Biochemist: The target is a bacterial type II toxin-antitoxin system RelE/ParE family toxin: MFTIELTQSAYRHLEAFKRFDRNQILDGIKAQLSYQPLEGTKNKKWLRQNPLADWELRIDPYRIFYDVDETQQIVRILAIGIKKRHKLIIENEEVTL

The starting nanobody, numbered sequentially, is: QVQLQESGGGLVQAGGSLRLSCAASRSLGFIYSMNWYRQPPGMQRELVATIGPFDDTDYADSVKGRFTISRDRARNTVYLQMNSLKPEDTGVYYCNAKLDTIFSPDTEDYWGQGTQVTVSS

Predicted starting complex, target first:
């Protein structure tokens, strides 16, 4: 199983959510990324080159951006955003992939 | 290794207050929950209060409204403010640091030695 690490940015993103929403995101990260984080599913997809991450996990309405270090067995959470009206919002700013 | 040291216990009259402190020998970062447990005489150790990686708090029903857990990350110290104490609150109070299982498949627990709290009627 993989160890989950948060970057300082990801910690700050999670800290900004209310407790219930933050716990929903964290539970989903554990459930879906602790095992087979590189296995594509309807909720996990590889991303083409972009400024956020190699992978995206969908926990509606949230989007979790992560990289995987298979050698160290680490999933590194780089950013968390929310989809509002079809736009990805991170730290109150629209982000385009 | 992390060492935890509790202080602030003692003898107090019912209705009184005590503040427990738990100093950690180094910073644990943000991935640990800090907990207070207590062991009443002749009983099993029970969870009293917890403060999570994002400073969310939870309390046992028996202490809600009377106890407050808080954390000073700069001083690597966790506190338990205990007000309106009752004889039933008597016991040894333990500080505990637990690695949140969201962050690792391995478990990591650190325990203090405990501090005695005695509430007289």
């Amino acid at each position: 199983m993989f160890t989950i690490e948060l970057t300082q940015s990801a910690y700050r993103h999670l800290e900004a959510f209310k407790r219930f929403d933050r716990n929903q995101i964290l539970d989903g990260i554990k459930a879906q990324l602790s095992y087979q984080p590189l296995e594509g599913t309807k909720n996990k997809k590889w991303l083409r080159q972009n400024p956020l991450a190699d992978w995206e996990l969908r926990i509606d309405p949230y989007r979790i951006f992560y990289d995987v270090d298979e050698t160290q067995q680490i999933v590194r959470i780089l950013a968390i955003g929310i989809k509002k009206r079809h736009k990805l919002i991170i730290e109150n700013e629209e982000v385009t992939l | 290794q992390v060492q935890l040291q509790e202080s602030g216990g003692g003898l107090v009259q019912a209705g009184g207050s005590l503040r427990l402190s738990c100093a950690a020998s180094r910073s644990l970062g943000f991935i640990y929950s800090m907990n207070w447990y207590r062991q009443p005489p002749g009983m099993q150790r029970e969870l009293v209060a917890t403060i999570g990686p994002f400073d969310d708090t939870d309390y046992a029903d028996s202490v809600k409204g009377r106890f407050t857990i808080s954390r000073d990350r700069a001083r690597n110290t966790v506190y338990l403010q205990m007000n309106s104490l009752k004889p039933e609150d008597t016991g040894v109070y333990y500080c505990n640091a637990k690695l949140d299982t969201i962050f690792s498949p391995d478990t990591e627990d650190y325990w203090g030695q405990g501090t005695q709290v005695t509430v007289s009627s």

Structural biologist: All structures and effects on binding here are computed, not measured.

Biochemist: The first mutant changes the nanobody's Asp56 to Pro, Thr101 to Gly and Ile102 to Trp. What happens?

Structural biologist: It is predicted to impair binding severely. In the starting design, our baseline, Asp56 in CDR2 forms salt bridges with the target's Arg19 and Arg22. In CDR3, Thr101 hydrogen-bonds to target Lys30, and Ile102 rests against Leu26 and Lys30. The mutant has no reliable placement, and no single mutation can be blamed.

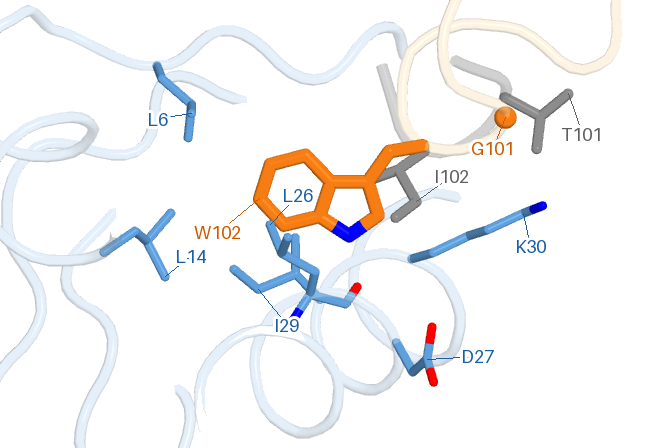
Ile102 to Trp and Thr101 to Gly on the baseline pose near Leu26 and Lys30, with old side chains gray, new ones orange and target residues blue. The close-ups each come from a single predicted structure, whose polar contacts are dashed; the text follows the consensus of the predictions, so the two can differ.

Biochemist: What about Phe30 to Glu, Phe54 to Tyr and Asp56 to Tyr?

Structural biologist: The modelled interaction gets much weaker, with no trustworthy pose. Phe30 in CDR1 normally touches the target's Leu6 and Tyr11, while Phe54 in CDR2 nestles among Tyr11, Leu14, Arg22 and Leu26. Adding polar groups to these largely greasy contacts could be costly, as could losing Asp56's charge.

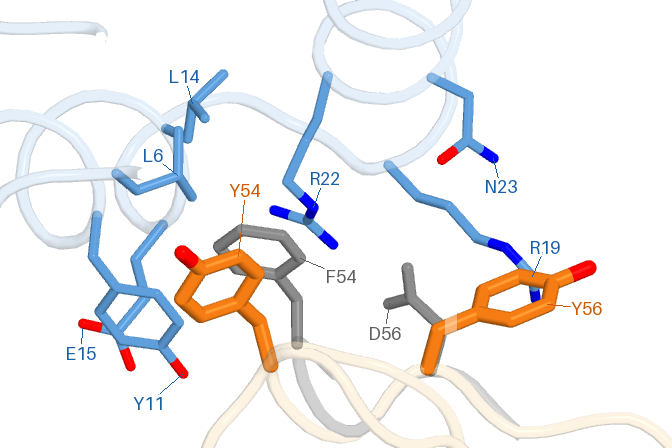
Phe54 to Tyr and Asp56 to Tyr, overlaid on the baseline pose near target Tyr11, Arg19 and Arg22.

Biochemist: And Phe54 to Ala, Asp56 to Asn and Asp58 to Glu?

Structural biologist: That is expected to be a far weaker binder, and its position is uncertain. Alanine lacks the ring, and asparagine lacks the charge. Glutamate keeps the charge that pairs Asp58 with target Arg19, but lengthens the side chain. Their effects cannot be separated.

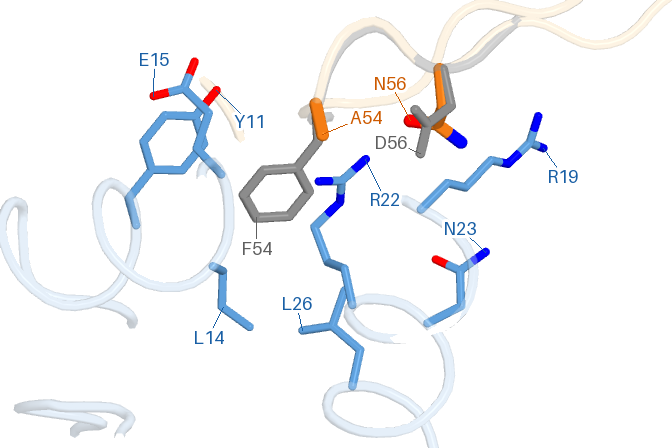
Phe54 to Ala and Asp56 to Asn on the baseline pose, beside target Leu14, Arg19 and Arg22.

Biochemist: What does Phe54 to Gly do alone?

Structural biologist: It is predicted to be damaging. No dependable pose emerges, but I infer that the ring matters because it covers the helical surface around target Tyr11, Leu14 and Leu26. Glycine leaves that surface bare and loosens the loop.

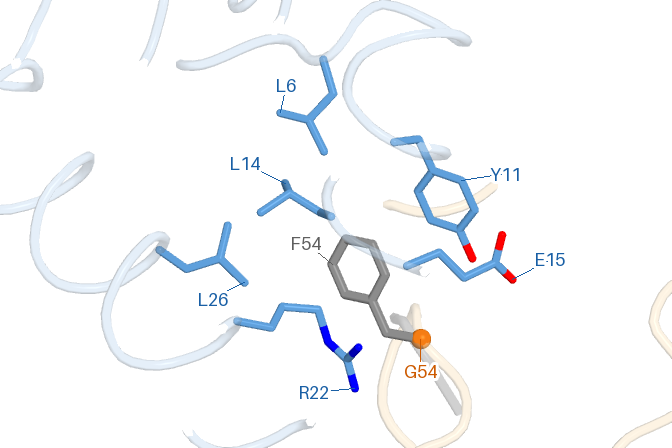
Phe54 to Gly on the baseline pose, facing target Tyr11, Leu14 and Leu26.

Biochemist: And Asp56 to Pro by itself?

Structural biologist: The modelled interface deteriorates sharply, leaving no credible pose. Proline cannot pair with the target's Arg19 and Arg22, and it may also distort CDR2. This mutation alone could account for the first mutant's result.

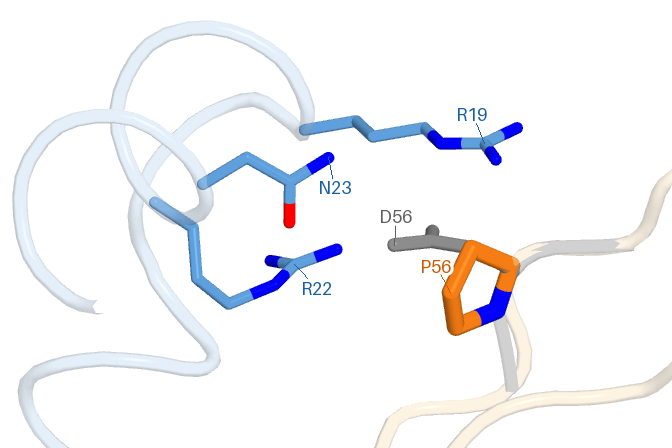
Asp56 to Pro, superimposed on the baseline pose near target Arg19 and Arg22.

Biochemist: Next come Phe30 to Asp, Thr101 to Ile and Phe103 to Leu.

Structural biologist: Together they are predicted to impair binding greatly. In the baseline, Phe103 in CDR3 lies against the target's Ile4 and Leu6, and its backbone hydrogen-bonds to that of Ile4. Leucine is smaller, isoleucine lacks Thr101's hydroxyl, and aspartate brings charge toward Leu6. With the pose unresolved, these are only candidate explanations.

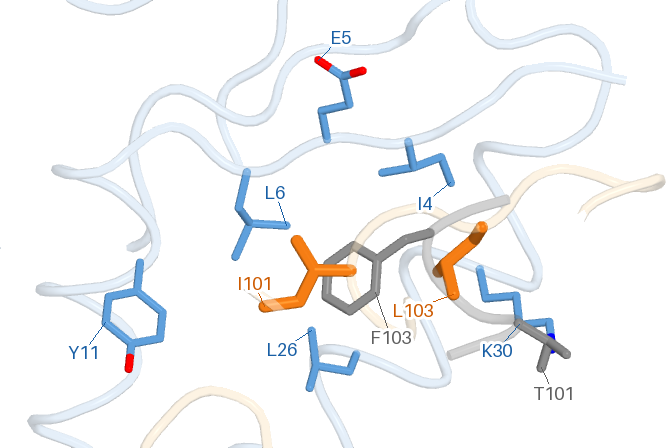
Phe103 to Leu and Thr101 to Ile near target Ile4, Leu6 and Lys30.

Biochemist: How does Phe54 to Glu fare?

Structural biologist: The modelled interaction becomes far weaker, with no convincing placement. Although target Arg22 is nearby, a carboxylate is probably a poor substitute for a ring against Tyr11, Leu14 and Leu26.

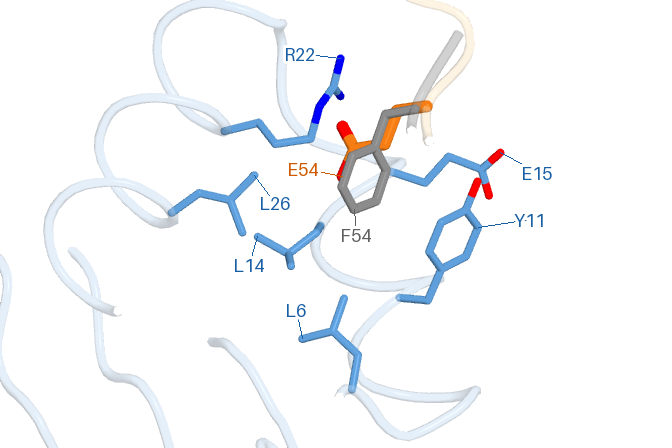
Phe54 to Glu on the baseline pose among target Tyr11, Leu14, Arg22 and Leu26.

Biochemist: What about Ile102 to Gly?

Structural biologist: It is predicted to be highly damaging, and the pose is uncertain. Glycine removes the side chain that leans on target Leu26 and Lys30, which suggests this position needs hydrophobic bulk.

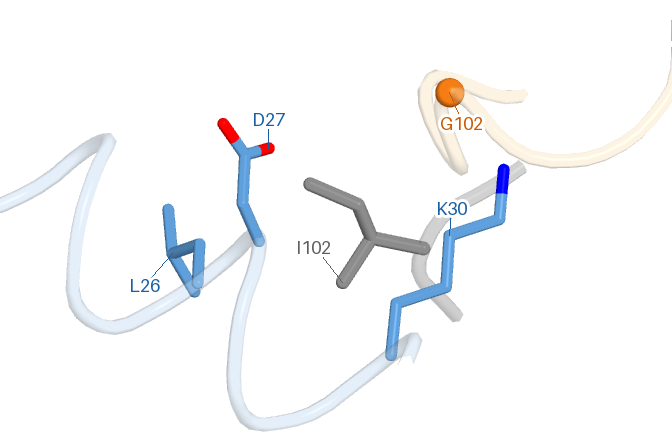
Ile102 to Gly, overlaid on the baseline pose beside target Leu26 and Lys30.

Biochemist: Now take Phe30 to Tyr, Ile102 to Tyr and Phe103 to Leu.

Structural biologist: These are predicted to be tolerated, with essentially no change, so the baseline stays. Tyr30 meets the target's Thr7, Gln8 and Tyr11, and Tyr102 keeps Leu26. Leu103 touches Ile4 and Leu26 but loses the backbone bond.

The nanobody's Ile31 gains contact with Leu6 and Tyr11, and its framework Arg73 hydrogen-bonds to Tyr11. Meanwhile, Thr57 and Asp58 release target Arg19, and Thr101 releases Lys30. Gains and losses appear to balance.

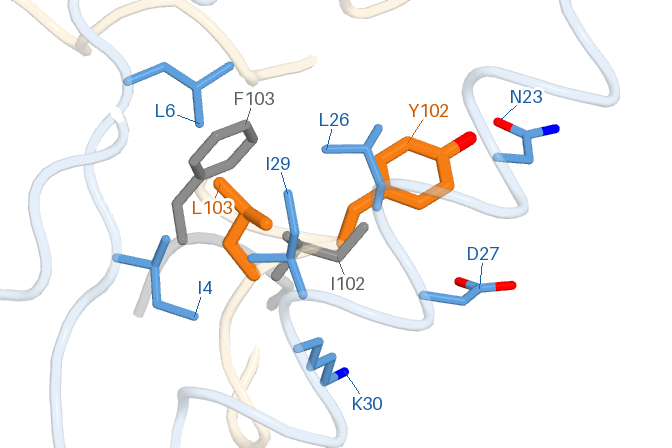
Phe103 to Leu and Ile102 to Tyr near target Ile4 and Leu26.

Biochemist: And Phe30 to Tyr, Thr101 to Gly and Ile102 to Trp?

Structural biologist: This combination is predicted to improve binding and becomes the baseline. Trp102 spans the target's Ile4, Leu6, Leu26 and Ile29, bridging strand and helix. Tyr30 adds Gln8 to its neighbours, while Gly101 only grazes Lys30. Nanobody Ile31 reaches Leu6 and Arg73 bonds to Tyr11, though CDR2 loses several contacts with Arg19.

The broader hydrophobic coverage may explain the gain, but tryptophan is not tested alone. The same CDR3 mutations appear in the first mutant, which points further to Pro56 as the trouble there.

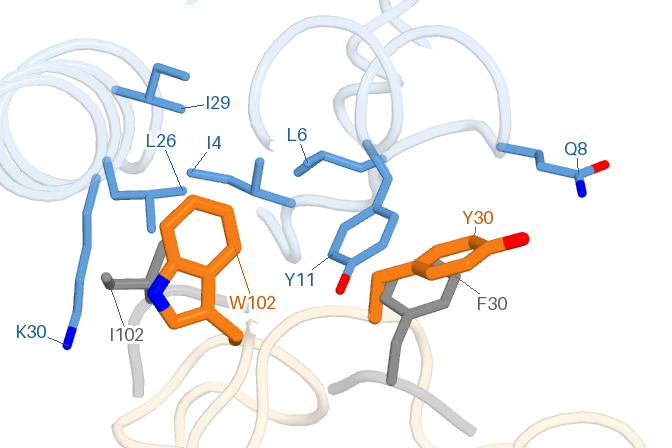
Ile102 to Trp and Phe30 to Tyr with target Ile4, Leu6, Tyr11, Leu26 and Ile29.

Biochemist: From there, what about Ile31 to Arg, Phe54 to Ser and Gly101 to Pro?

Structural biologist: We expect a much weaker binder, with no reliable pose. Arginine puts a charge where Ile31 in CDR1 touches the target's Leu6, Tyr11 and Leu26, serine removes Phe54's ring, and proline constrains CDR3. The result fits the earlier losses at position 54 without isolating a cause.

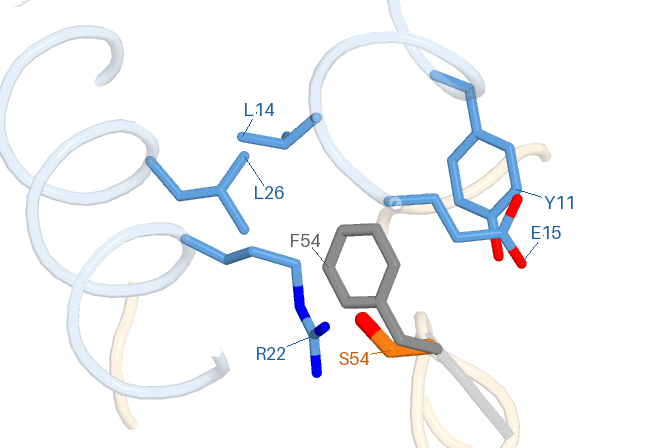
Phe54 to Ser on the baseline pose near target Tyr11, Leu14 and Leu26.

Biochemist: Next are Tyr30 to Phe, Gly101 to Ser and Asp106 to Tyr.

Structural biologist: The modelled interface improves, and all three are carried forward. Phe30 keeps tyrosine's contacts and adds target Thr7, while Ser101 makes a backbone hydrogen bond to Lys30. Asp106 in CDR3 has no stable partner, whereas Tyr106 bonds to the backbone of target Met1.

Trp102 also gains contact with Asn23 and a hydrogen bond to Asp27, and Ile31 shifts from Leu6 to Glu5. The added polar contacts plausibly help, though the credit belongs to the set.

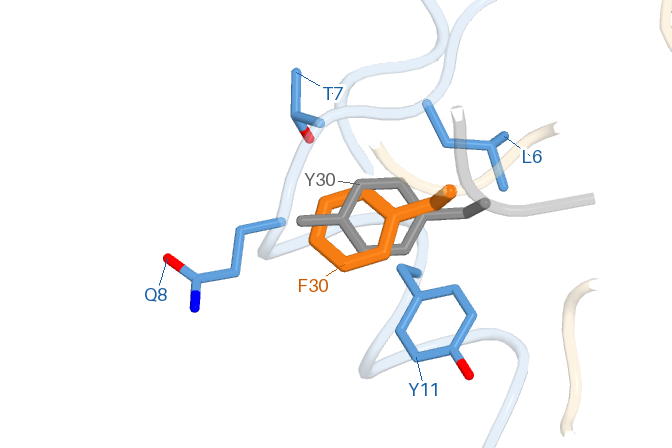
Tyr30 to Phe beside target Leu6, Thr7, Gln8 and Tyr11.

Biochemist: What does Ile31 to His do?

Structural biologist: It is predicted to be advantageous, and it joins the baseline. Histidine keeps the contact with target Glu5 and adds a hydrogen bond to the backbone of Leu6, which isoleucine's side chain cannot make. A polar ring probably suits this strand edge. Tyr106 also settles against Thr3, while Phe30 lets go of Leu6 and Thr7.

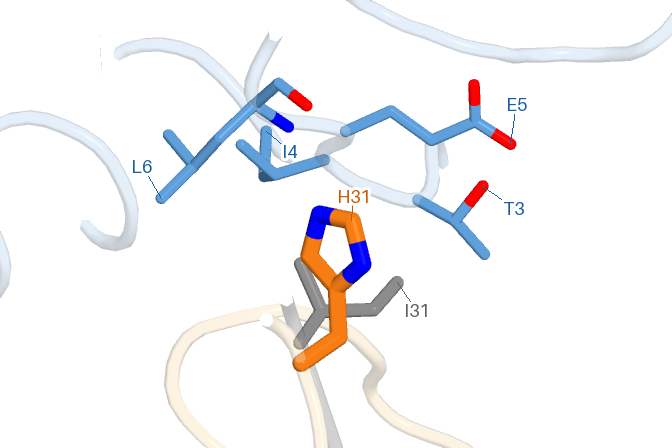
Ile31 to His alongside target Glu5 and Leu6.

Biochemist: How about Phe30 to Tyr, His31 to Asn and Trp102 to Ile?

Structural biologist: The modelled interaction gets weaker, so the baseline holds. Tyr30 adds contacts with target Leu6 and Thr7, and Asn31 bonds to the backbone of Ile4 instead of Leu6. Ile102 still touches Leu26 but cannot hydrogen-bond to Asp27.

Nanobody Ser104 engages Thr3 as Tyr106 leaves it. Asp56 loses its salt bridge with Arg22, Arg73 releases Tyr11, and nanobody Asp55 approaches the like-charged target Glu15. These polar penalties may outweigh the new contacts.

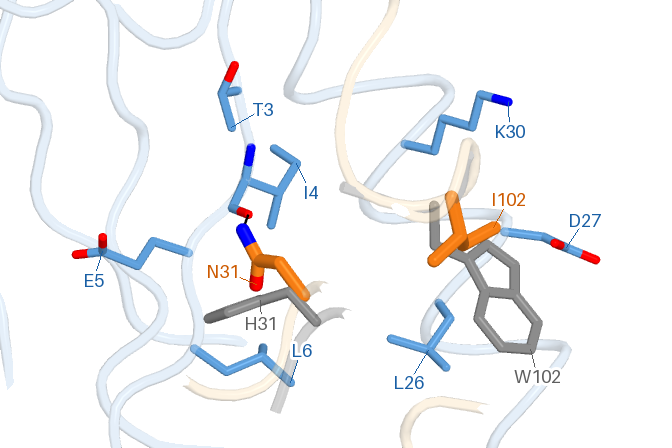
Trp102 to Ile and His31 to Asn near target Ile4, Leu6, Leu26 and Asp27.

Biochemist: And Pro53 to Glu, Asp56 to Tyr and Ser104 to Gly?

Structural biologist: Binding is predicted to be badly impaired, with no dependable pose. Pro53 makes a backbone hydrogen bond to target Tyr11 and may shape CDR2, while Ser104 only brushes Thr3. Losing Asp56's charge is again a suspect, though not isolated here.

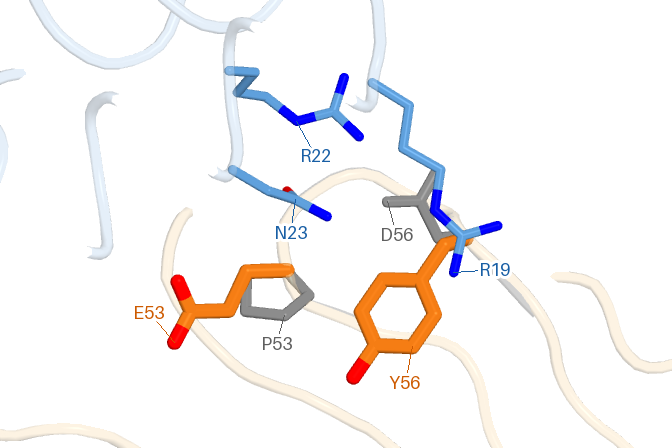
Asp56 to Tyr and Pro53 to Glu on the baseline pose near target Arg19 and Arg22.

Biochemist: What about His31 to Gln, Pro53 to Asp and Ser101 to Gly?

Structural biologist: The modelled interface deteriorates greatly. Gln31 and Asp53 preserve the hydrogen bonds to target Leu6 and Tyr11, but CDR3 rearranges. Gly101 disengages, Trp102's backbone bonds to Lys30, and Tyr106 leaves Thr3. Phe103 gains Ile29 and Lys30 but loses its backbone bond to Ile4. That bond is also lost in the tolerated Leu103 mutant, so the contacts do not fully explain this drop.

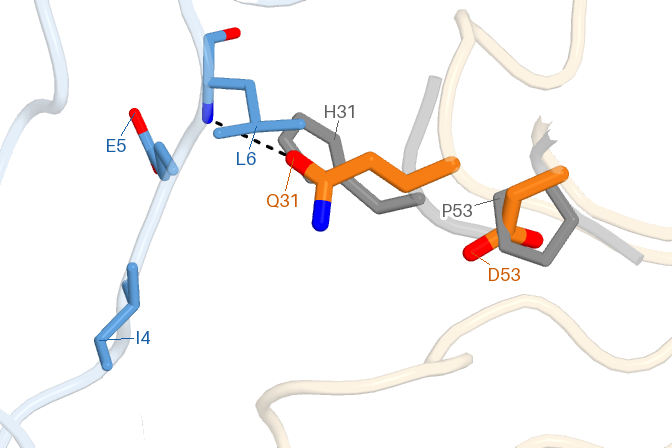
His31 to Gln and Pro53 to Asp, shown with target Ile4, Glu5 and Leu6.

Biochemist: Which design is best overall?

Structural biologist: The one carrying Ile31 to His, Thr101 to Ser, Ile102 to Trp and Asp106 to Tyr. It is expected to be a far stronger binder than the start, and its interface is confidently modelled: QVQLQESGGGLVQAGGSLRLSCAASRSLGFHYSMNWYRQPPGMQRELVATIGPFDDTDYADSVKGRFTISRDRARNTVYLQMNSLKPEDTGVYYCNAKLDSWFSPYTEDYWGQGTQVTVSS

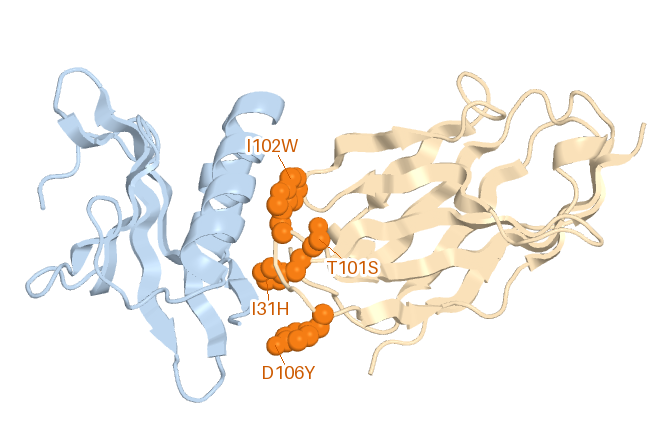
The final complex, with the target pale blue, the nanobody pale orange and side chains that differ from the start as orange spheres.

Biochemist: So what does this target want from a binder?

Structural biologist: The predictions favor hydrophobic coverage of its strand and helices, bordered by polar contacts. In CDR2, that means Phe54 against target Tyr11, Leu14 and Leu26, and acidic Asp56 beside Arg19 and Arg22. In CDR3, they favor bulk at 102, with tryptophan reaching Leu26 and Asp27, and a hydrophobic residue at 103 against Ile4. In CDR1, they favor an aromatic ring at 30 and histidine at 31, bonding to the target's backbone. Ser101 and Tyr106 are supported only as part of a set.

They disfavor shrinking or charging position 54, proline at 56 and glycine at 102. Acids at 30 and replacements of Pro53 also look unpromising, although those appear only alongside other mutations.